# A nanobody against a Sphingomonadales host attachment family protein

A helical histidine, met by three aromatic side chains of the starting nanobody, distinguished this site on a host attachment family protein from Sphingomonadales. All structures and binding outcomes here were predictions, with no experimental measurement behind them.

Target sequence: MNIRHNALVLVADGMKYLLLRNHGDFRSVTLAYEGGGEKENPATREHGSGAPGRAFSSSGTARSAMQQTDWHQIEEDRFTARVAQDLGTLADAGDFEELIVVAPARTLAKLRTSFGHSVISRVVAEIPKDLTKHPVDEIAQILAAEGEA

Starting nanobody: DVQLVESGGGLVQAGGSLRLSCAASGFTGSTIYMYWGRQAPGKGREWVSGINVVLGRIAYASSVKGRFTISRDNAKNTLYLQMNNLKPEDTALYYCAKKVIISLSRGLKVFYNYWGQGTQVTVSS

Backbone model:
């Protein structure tokens, strides 16, 4: 896949996102990390965030399927809205002209409908992969190979 | 085969109204976003209003909010812009645009932007 110099790459899942910048040219993808964010996890908050976590077991424990489905939907919607807002701020500031979005298919669909004009107008591709746990160099290799097969 | 054709522009006095239309045809893939932009003489392009096609969500630039109304015919691939209380600073070439997804193998999606040639709106003081 040809990625322009200064293109922004959003790598996300339902819990965190990474913003990567291509400093390379069309033939040489060289990504650098520029920022990111995470959805706050009650268990992670309990383990040592600077804010005191309450011992709260609503996350990841036995819940009714209907209530758990609604709760997960709400939290994922909040996270995708935050990602869309962060991207909107950057786009409005002229930070990027082209955006590639890399996320699981469900996250891609939510992000696509959450983006405002300044972001959606700059999206050039979506790649349905969960790469948030990969090293940046591996992400660059995967993206460079995408669309060549 | 892909066409966006704007109509409804013209000369109007300040305080007047115009309704722009944009007929879309020949598209392959899925439309996800449609919008109106404008370009005044000697200035860059300015976004005016847009519709997210999937959710129907509408947004306006602050300079036109309350005066302009975007709408879409749900079956005809036609986008409208009702412009009321027009001001001389609204004078511009108005163009419609759409963003389309083409799905490729393995779930890769590529996005294309399309623009019409535009219709002139001139507001006399």
């Amino acid at each position: 896949m040809n990625i322009r110099h200064n293109a922004l790459v959003l790598v996300a899942d339902g819990m965190k996102y990474l913003l990567l910048r291509n400093h390379g040219d069309f033939r040489s993808v060289t990504l650098a990390y520029e920022g990111g964010g995470e959805k706050e996890n009650p268990a992670t908050r309990e383990h040592g965030s600077g804010a005191p976590g309450r011992a709260f077991s609503s996350s990841g424990t036995a819940r009714s399927a209907m209530q758990q489905t609604d709760w997960h939907q709400i939290e994922e919607d909040r996270f995708t809205a935050r990602v869309a807002q962060d991207l909107g701020t950057l786009a409005d500031a002229g930070d990027f002209e082209e955006l590639i979005v890399v996320a699981p298919a469900r996250t891609l669909a939510k992000l696509r409908t959450s983006f405002g004009h300044s972001v959606i107008s700059r999206v050039v591709a979506e790649i349905p992969k969960d790469l948030t746990k990969h090293p940046v160099d591996e992400i660059a290799q995967i993206l460079a190979a995408e669309g060549e097969a | 085969d892909v066409q966006l054709v704007e109509s409804g522009g013209g000369l109007v006095q300040a305080g007047g109204s115009l309704r722009l239309s944009c007929a879309a045809s020949g598209f392959t893939g899925s439309t996800i976003y449609m919008y109106w932009g404008r370009q005044a003489p000697g200035k860059g392009r300015e976004w005016v209003s847009g519709i997210n096609v999937v959710l129907g969500r509408i947004a306006y630039a602050s300079s036109v909010k309350g005066r302009f109304t975007i709408s879409r015919d749900n079956a005809k691939n036609t986008l409208y812009l009702q412009m009321n209380n027009l001001k001389p600073e609204d004078t511009a070439l108005y163009y419609c645009a759409k963003k389309v997804i083409i799905s490729l193998s393995r779930g890769l999606k590529v996005f294309y932007n399309y623009w019409g040639q535009g219709t002139q709106v001139t507001v006399s003081s």

Numbering runs sequentially along each chain and follows no antibody convention. The histidine was target His117, contacted by binder Tyr33 and Tyr35 in CDR1 and Trp47 in the framework. CDR2 lay against target Thr113, while CDR3 formed backbone hydrogen bonds with target Val124 and Glu126. Each candidate was built on the baseline, the best design up to that point, and compared with it.

1. When introduced into the starting binder, G107D/V110L impaired predicted binding. In CDR3, Gly107 had grazed target Glu126 and Pro128, whereas aspartate lay against target Lys129 but also near Glu146, suggesting charge repulsion. Binder position 110 stayed in light contact with target Val124 and Ala125. Neither substitution's effect was isolated, and both were set aside.

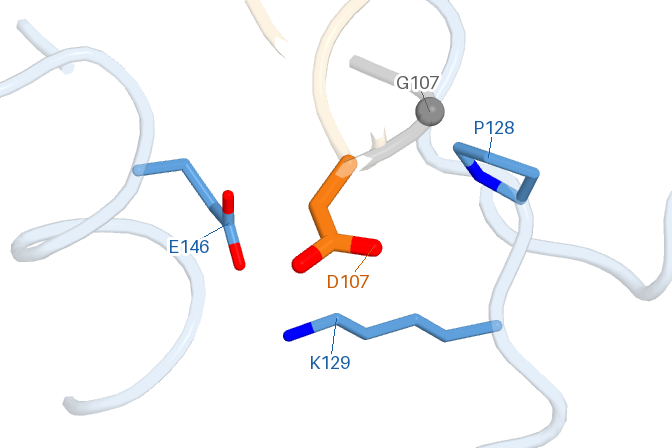
G107D near target Pro128, Lys129 and Glu146, with the old binder laid onto the new pose (old side chain gray, new orange, target residues blue). These views use one predicted model apiece and draw its polar contacts as dashes; the text counts only contacts that most of the models share.

2. The modelled interface for N52S/F111R was far worse than the baseline's. Binder Phe111 in CDR3 had packed along target Val123 to Glu126, while Asn52 in CDR2 only brushed target Arg112 and Thr113. No reliable pose emerged. Placing a charge against largely nonpolar residues was a plausible cause, although serine may have contributed.

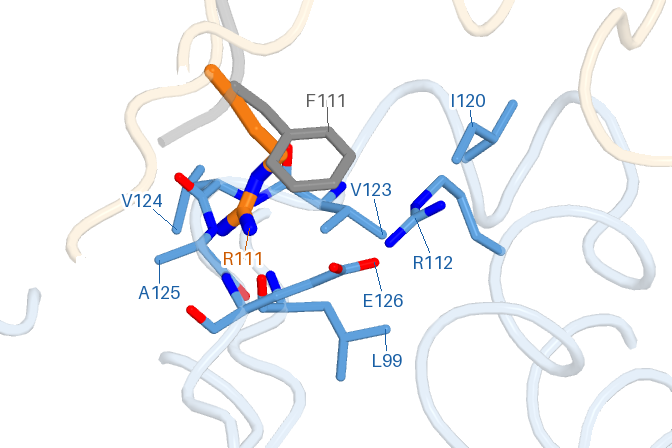
F111R laid onto the earlier pose, beside target Ile120 and Val123 to Glu126.

3. The K109T variant fell far short of the baseline in predicted binding. Binder Lys109 in CDR3 had rested against target Glu126 and shared a backbone hydrogen bond with it; the variant could not be placed with confidence. A short, branched, neutral side chain may have suited this acidic neighbour less well than lysine.

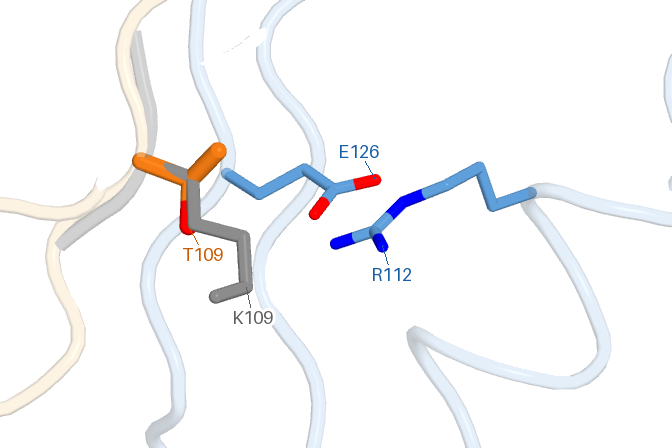
K109T beside target Arg112 and Glu126.

4. With V54I/K109R, computed binding deteriorated sharply. Binder Val54 in CDR2 had contacted target Thr113, and Lys109 target Glu126. Both replacements added bulk while keeping the general chemistry, but without a dependable pose the loss could not be traced to either.

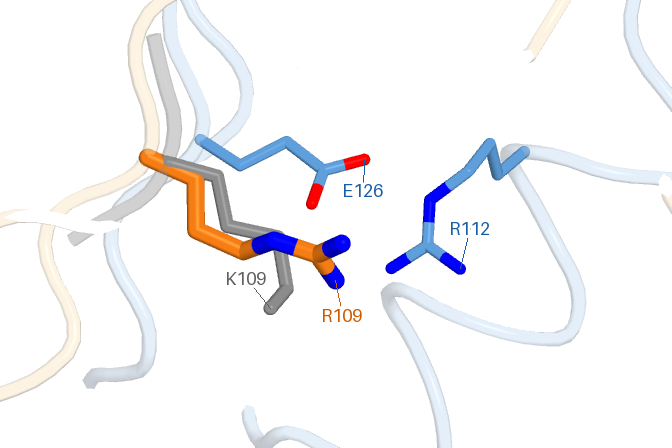
K109R beside target Arg112 and Glu126.

5. Introducing Y33L/R57G severely impaired predicted binding. Binder Tyr33 had hydrogen-bonded to target His117 and packed against it and Ile120, while Arg57 in CDR2 bonded to the target backbone at Thr113 and Phe115. Neither replacement could supply such side-chain bonds, which may explain why no convincing pose remained.

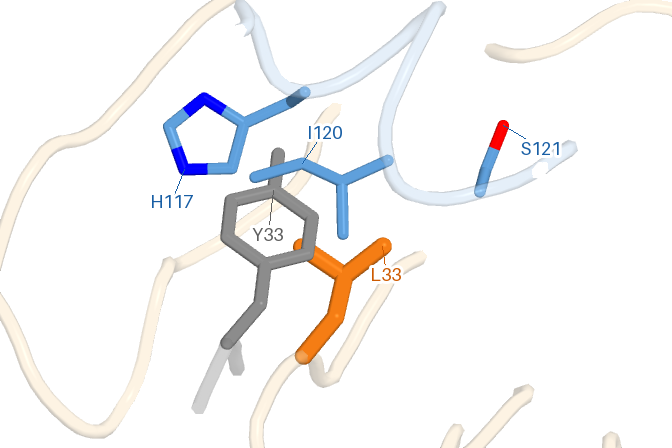
Y33L beside target His117, Ile120 and Ser121.

6. The predicted interface for I58T was better than the baseline's, and the substitution was carried forward. Neither residue at this CDR2 position made lasting contact with the target. Binder Arg57 lost its bond to target Phe115, and binder Lys99 its packing against target Val123, so the contacts did not explain the gain.

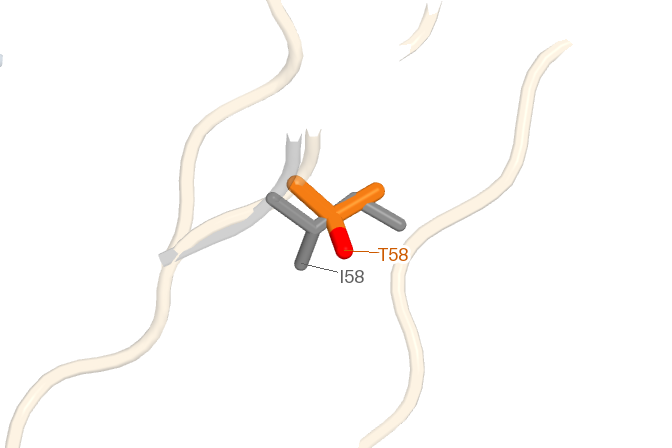
I58T, with no target residue near enough to be drawn.

7. The L108V/V110L variant outperformed the baseline in predicted binding, and both substitutions joined I58T. Binder position 108 in CDR3 still skimmed target Glu126, Pro128 and Glu146, but no longer Met1 or Ile127. Binder Leu110 added target Met1 to its faint contacts with Val124 and Ala125. These small shifts neither explained the gain nor assigned it to one substitution.

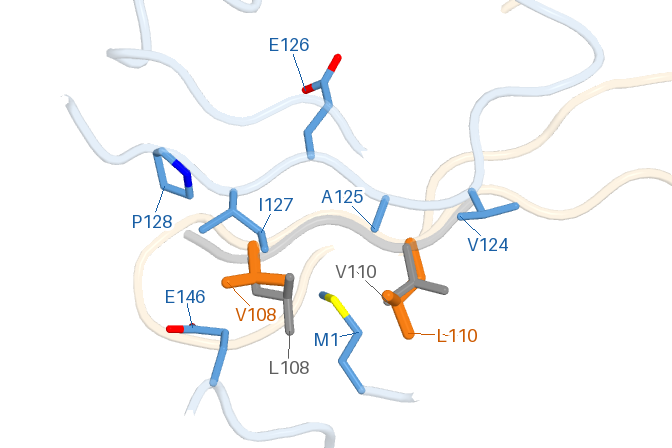
L108V/V110L near target Met1, Val124 to Pro128, and Glu146.

8. With F111Y, modelled binding deteriorated relative to the new baseline. Tyrosine kept the backbone bond to target Val124, added a hydrogen bond to Glu126, and exchanged packing against Ala125 for Ile120. Binder Asn113 lost its bond to the backbone of target Ser121. Accommodating the hydroxyl apparently cost more than it returned.

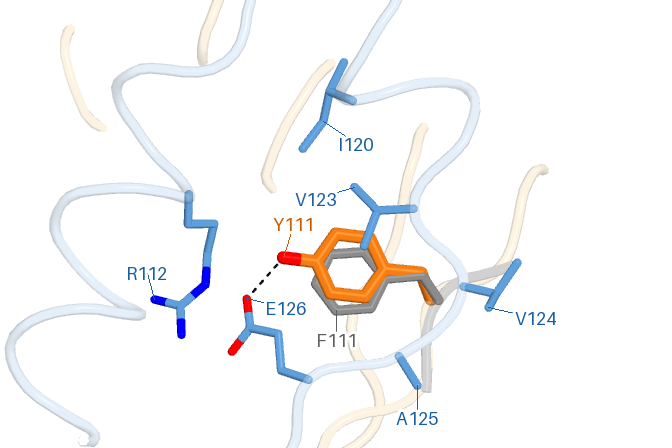
F111Y beside target Ile120 and Val123 to Glu126.

9. Once introduced, G107D/Y112K greatly impaired predicted binding. Binder position 107 still grazed target Glu126 and Pro128, and position 112, also in CDR3, had no persistent contact before or after. The damage seemed indirect: despite some new packing elsewhere, binder Ile32 left target Arg112 and Ile120, and binder Arg106 lost a salt bridge to target Glu146.

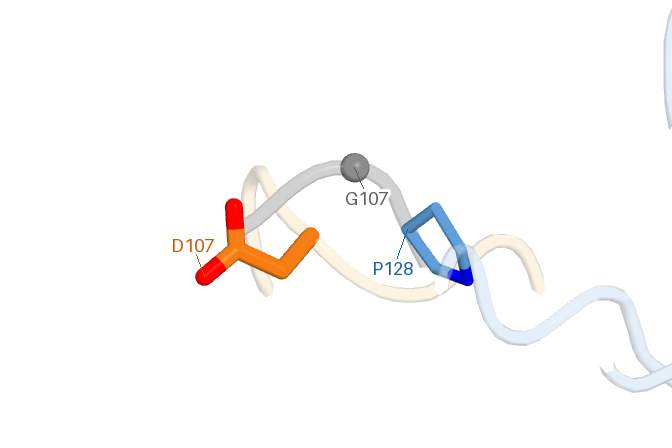
G107D beside target Pro128.

10. The computed interface for K109T/F111Y was far worse than the baseline's. Binder Thr109 kept the backbone bond to target Glu126, packed against it, and removed a positive charge from near target Arg112, yet these apparent benefits did not suffice. Binder Tyr111 again bonded to Glu126, with loss of the packing against target Ala125 and of binder Asn113's bond to target Ser121.

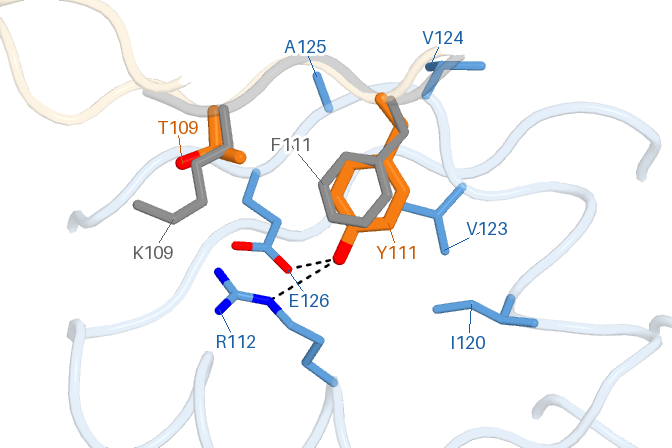
K109T/F111Y near target Arg112 and Val123 to Glu126.

11. The G107D/F111Y variant greatly underperformed the baseline in predicted binding. Binder Gly107 had lightly touched target Glu126 and Pro128, and Phe111 had lain along target Val123 to Glu126. The loss exceeded that of F111Y alone, suggesting an added cost from aspartate, but no trustworthy pose showed how.

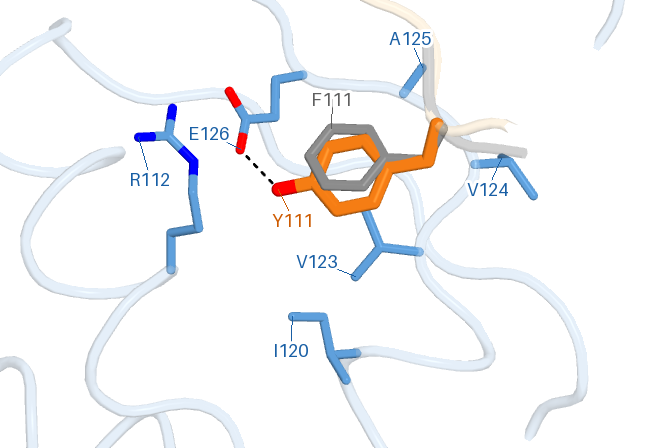
F111Y beside target Arg112, Ile120 and Val123 to Glu126.

12. With G107D/K109T, predicted binding declined. Binder Asp107 approached the like charge of target Glu146, while Thr109 retained the backbone bond to target Glu126. As in candidate 9, the binder lost its Ile32 packing and Arg106 salt bridge, which pointed tentatively to their shared aspartate.

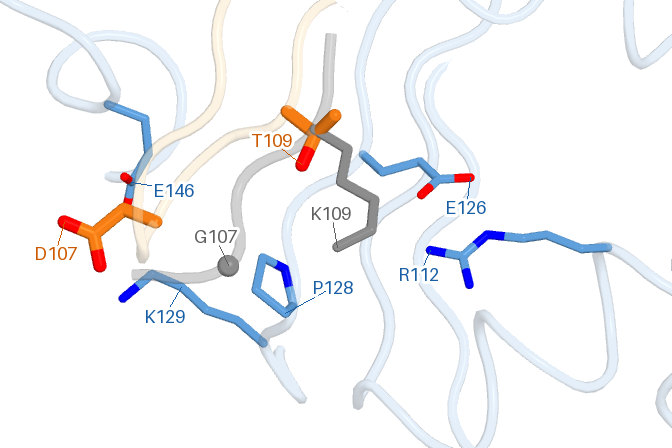
G107D/K109T near target Arg112, Glu126, Lys129 and Glu146.

13. Introduced alone, R57N severely impaired modelled binding. Binder Arg57 had hydrogen-bonded to the backbone of target Thr113, whereas asparagine held no stable contact. Although also a hydrogen-bond donor, it was probably too short to span the gap.

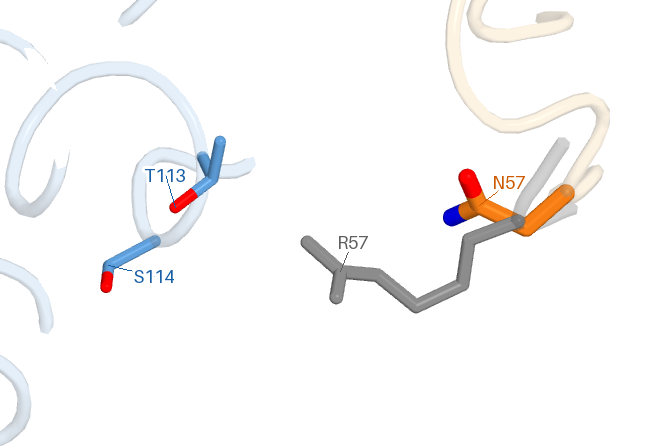
R57N beside target Thr113 and Ser114.

14. The predicted interface for R57N/F111Y was much poorer than the baseline's. Binder position 57 again lost its bond to target Thr113. Binder Tyr111 gave up packing against target Ala125, and neither its bond to target Glu126 nor new packing there by binder Lys109 compensated.

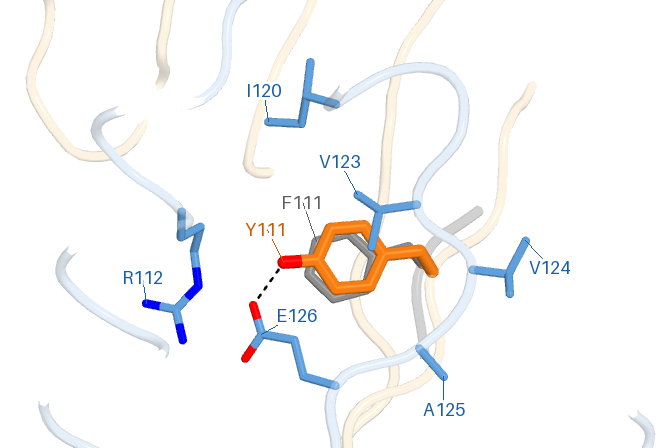
F111Y beside target Val123, Val124, Ala125 and Glu126.

15. The I101L/F111Y variant underperformed the baseline in computed binding. In CDR3, Leu101 packed against target Arg112 as isoleucine had. Binder Tyr111 bonded to target Glu126, while its Ala125 contact and binder Asn113's bond to target Ser121 disappeared. The resemblance to F111Y alone suggested that leucine mattered little.

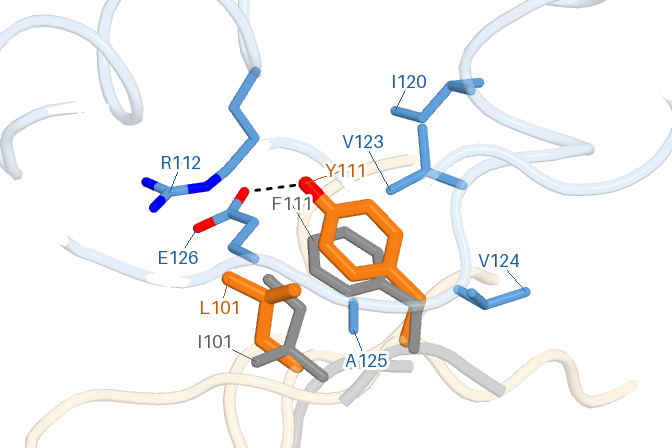
I101L/F111Y near target Arg112, Ile120 and Val123 to Glu126.

16. With L55V/R57Y, predicted binding deteriorated steeply. In CDR2, Val55 preserved leucine's contact with target Thr113, but Tyr57 lost arginine's bond to that residue's backbone and found no steady partner. Together with R57N, this made position 57 the likelier cause.

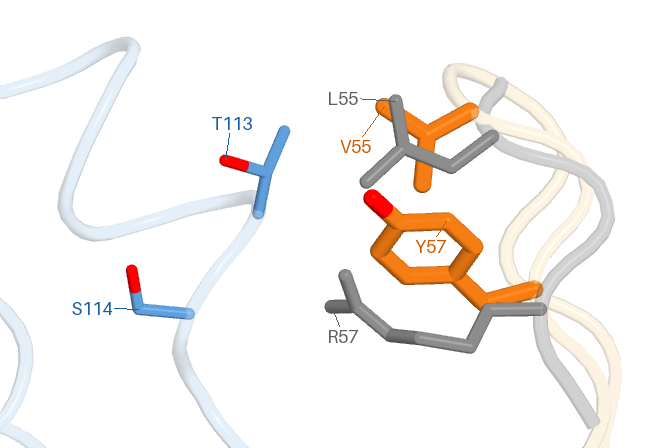
L55V/R57Y beside target Thr113 and Ser114.

17. Introducing Y33T/L104F greatly impaired predicted binding. Binder Thr33 lost tyrosine's contacts with target His117 and Ile120, while position 104 in CDR3 had no sustained contact in either form. The pose shifted: binder Ile32 and Tyr35 lost their packing, and binder Arg45 and Ala59 reached target Arg122 and His117, respectively. Removing the tyrosine probably unseated CDR1, though it was not tested alone.

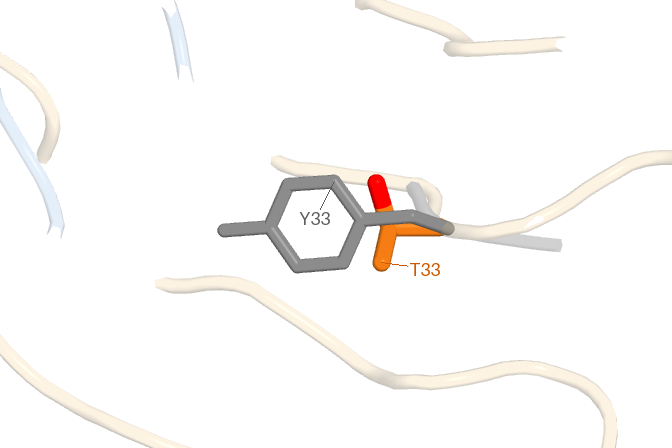
Y33T, with the old binder laid onto the new pose and no target residue near enough to be drawn.

The best design was candidate 7, carrying I58T/L108V/V110L. Its predicted binding was far better than that of the starting nanobody, and its interface was modelled with confidence.

Final nanobody: DVQLVESGGGLVQAGGSLRLSCAASGFTGSTIYMYWGRQAPGKGREWVSGINVVLGRTAYASSVKGRFTISRDNAKNTLYLQMNNLKPEDTALYYCAKKVIISLSRGVKLFYNYWGQGTQVTVSS

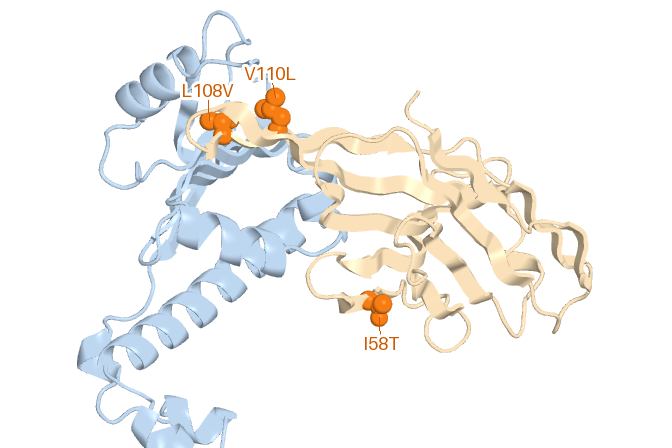
The final complex, with the target pale blue, the binder pale orange and the I58T/L108V/V110L side chains as orange spheres.

On the target's helical face, the predictions favored keeping aromatic binder residues Tyr33, Tyr35 and Trp47 around target His117, and the long donor Arg57 reaching the backbone of target Thr113. Aliphatic binder residues Ile32, Leu55 and Ile101 supplied packing around target Arg112, Thr113 and Ile120, while binder Lys99 and Asn113 bonded to the target backbone around Ser121. Along the target strand, the predictions favored an unhydroxylated ring at binder position 111 and lysine at 109, whose backbones paired with target Val124 and Glu126.

The predictions disfavored replacing binder Arg57, Lys109 or Phe111 with the residues tried. On the evidence of paired substitutions only, they also argued against replacing Tyr33 or putting aspartate at binder position 107, near target Glu146. The predicted gains came at the margins of the interface, from binder Thr58 and the Val108/Leu110 pair, with the main contact residues left in place.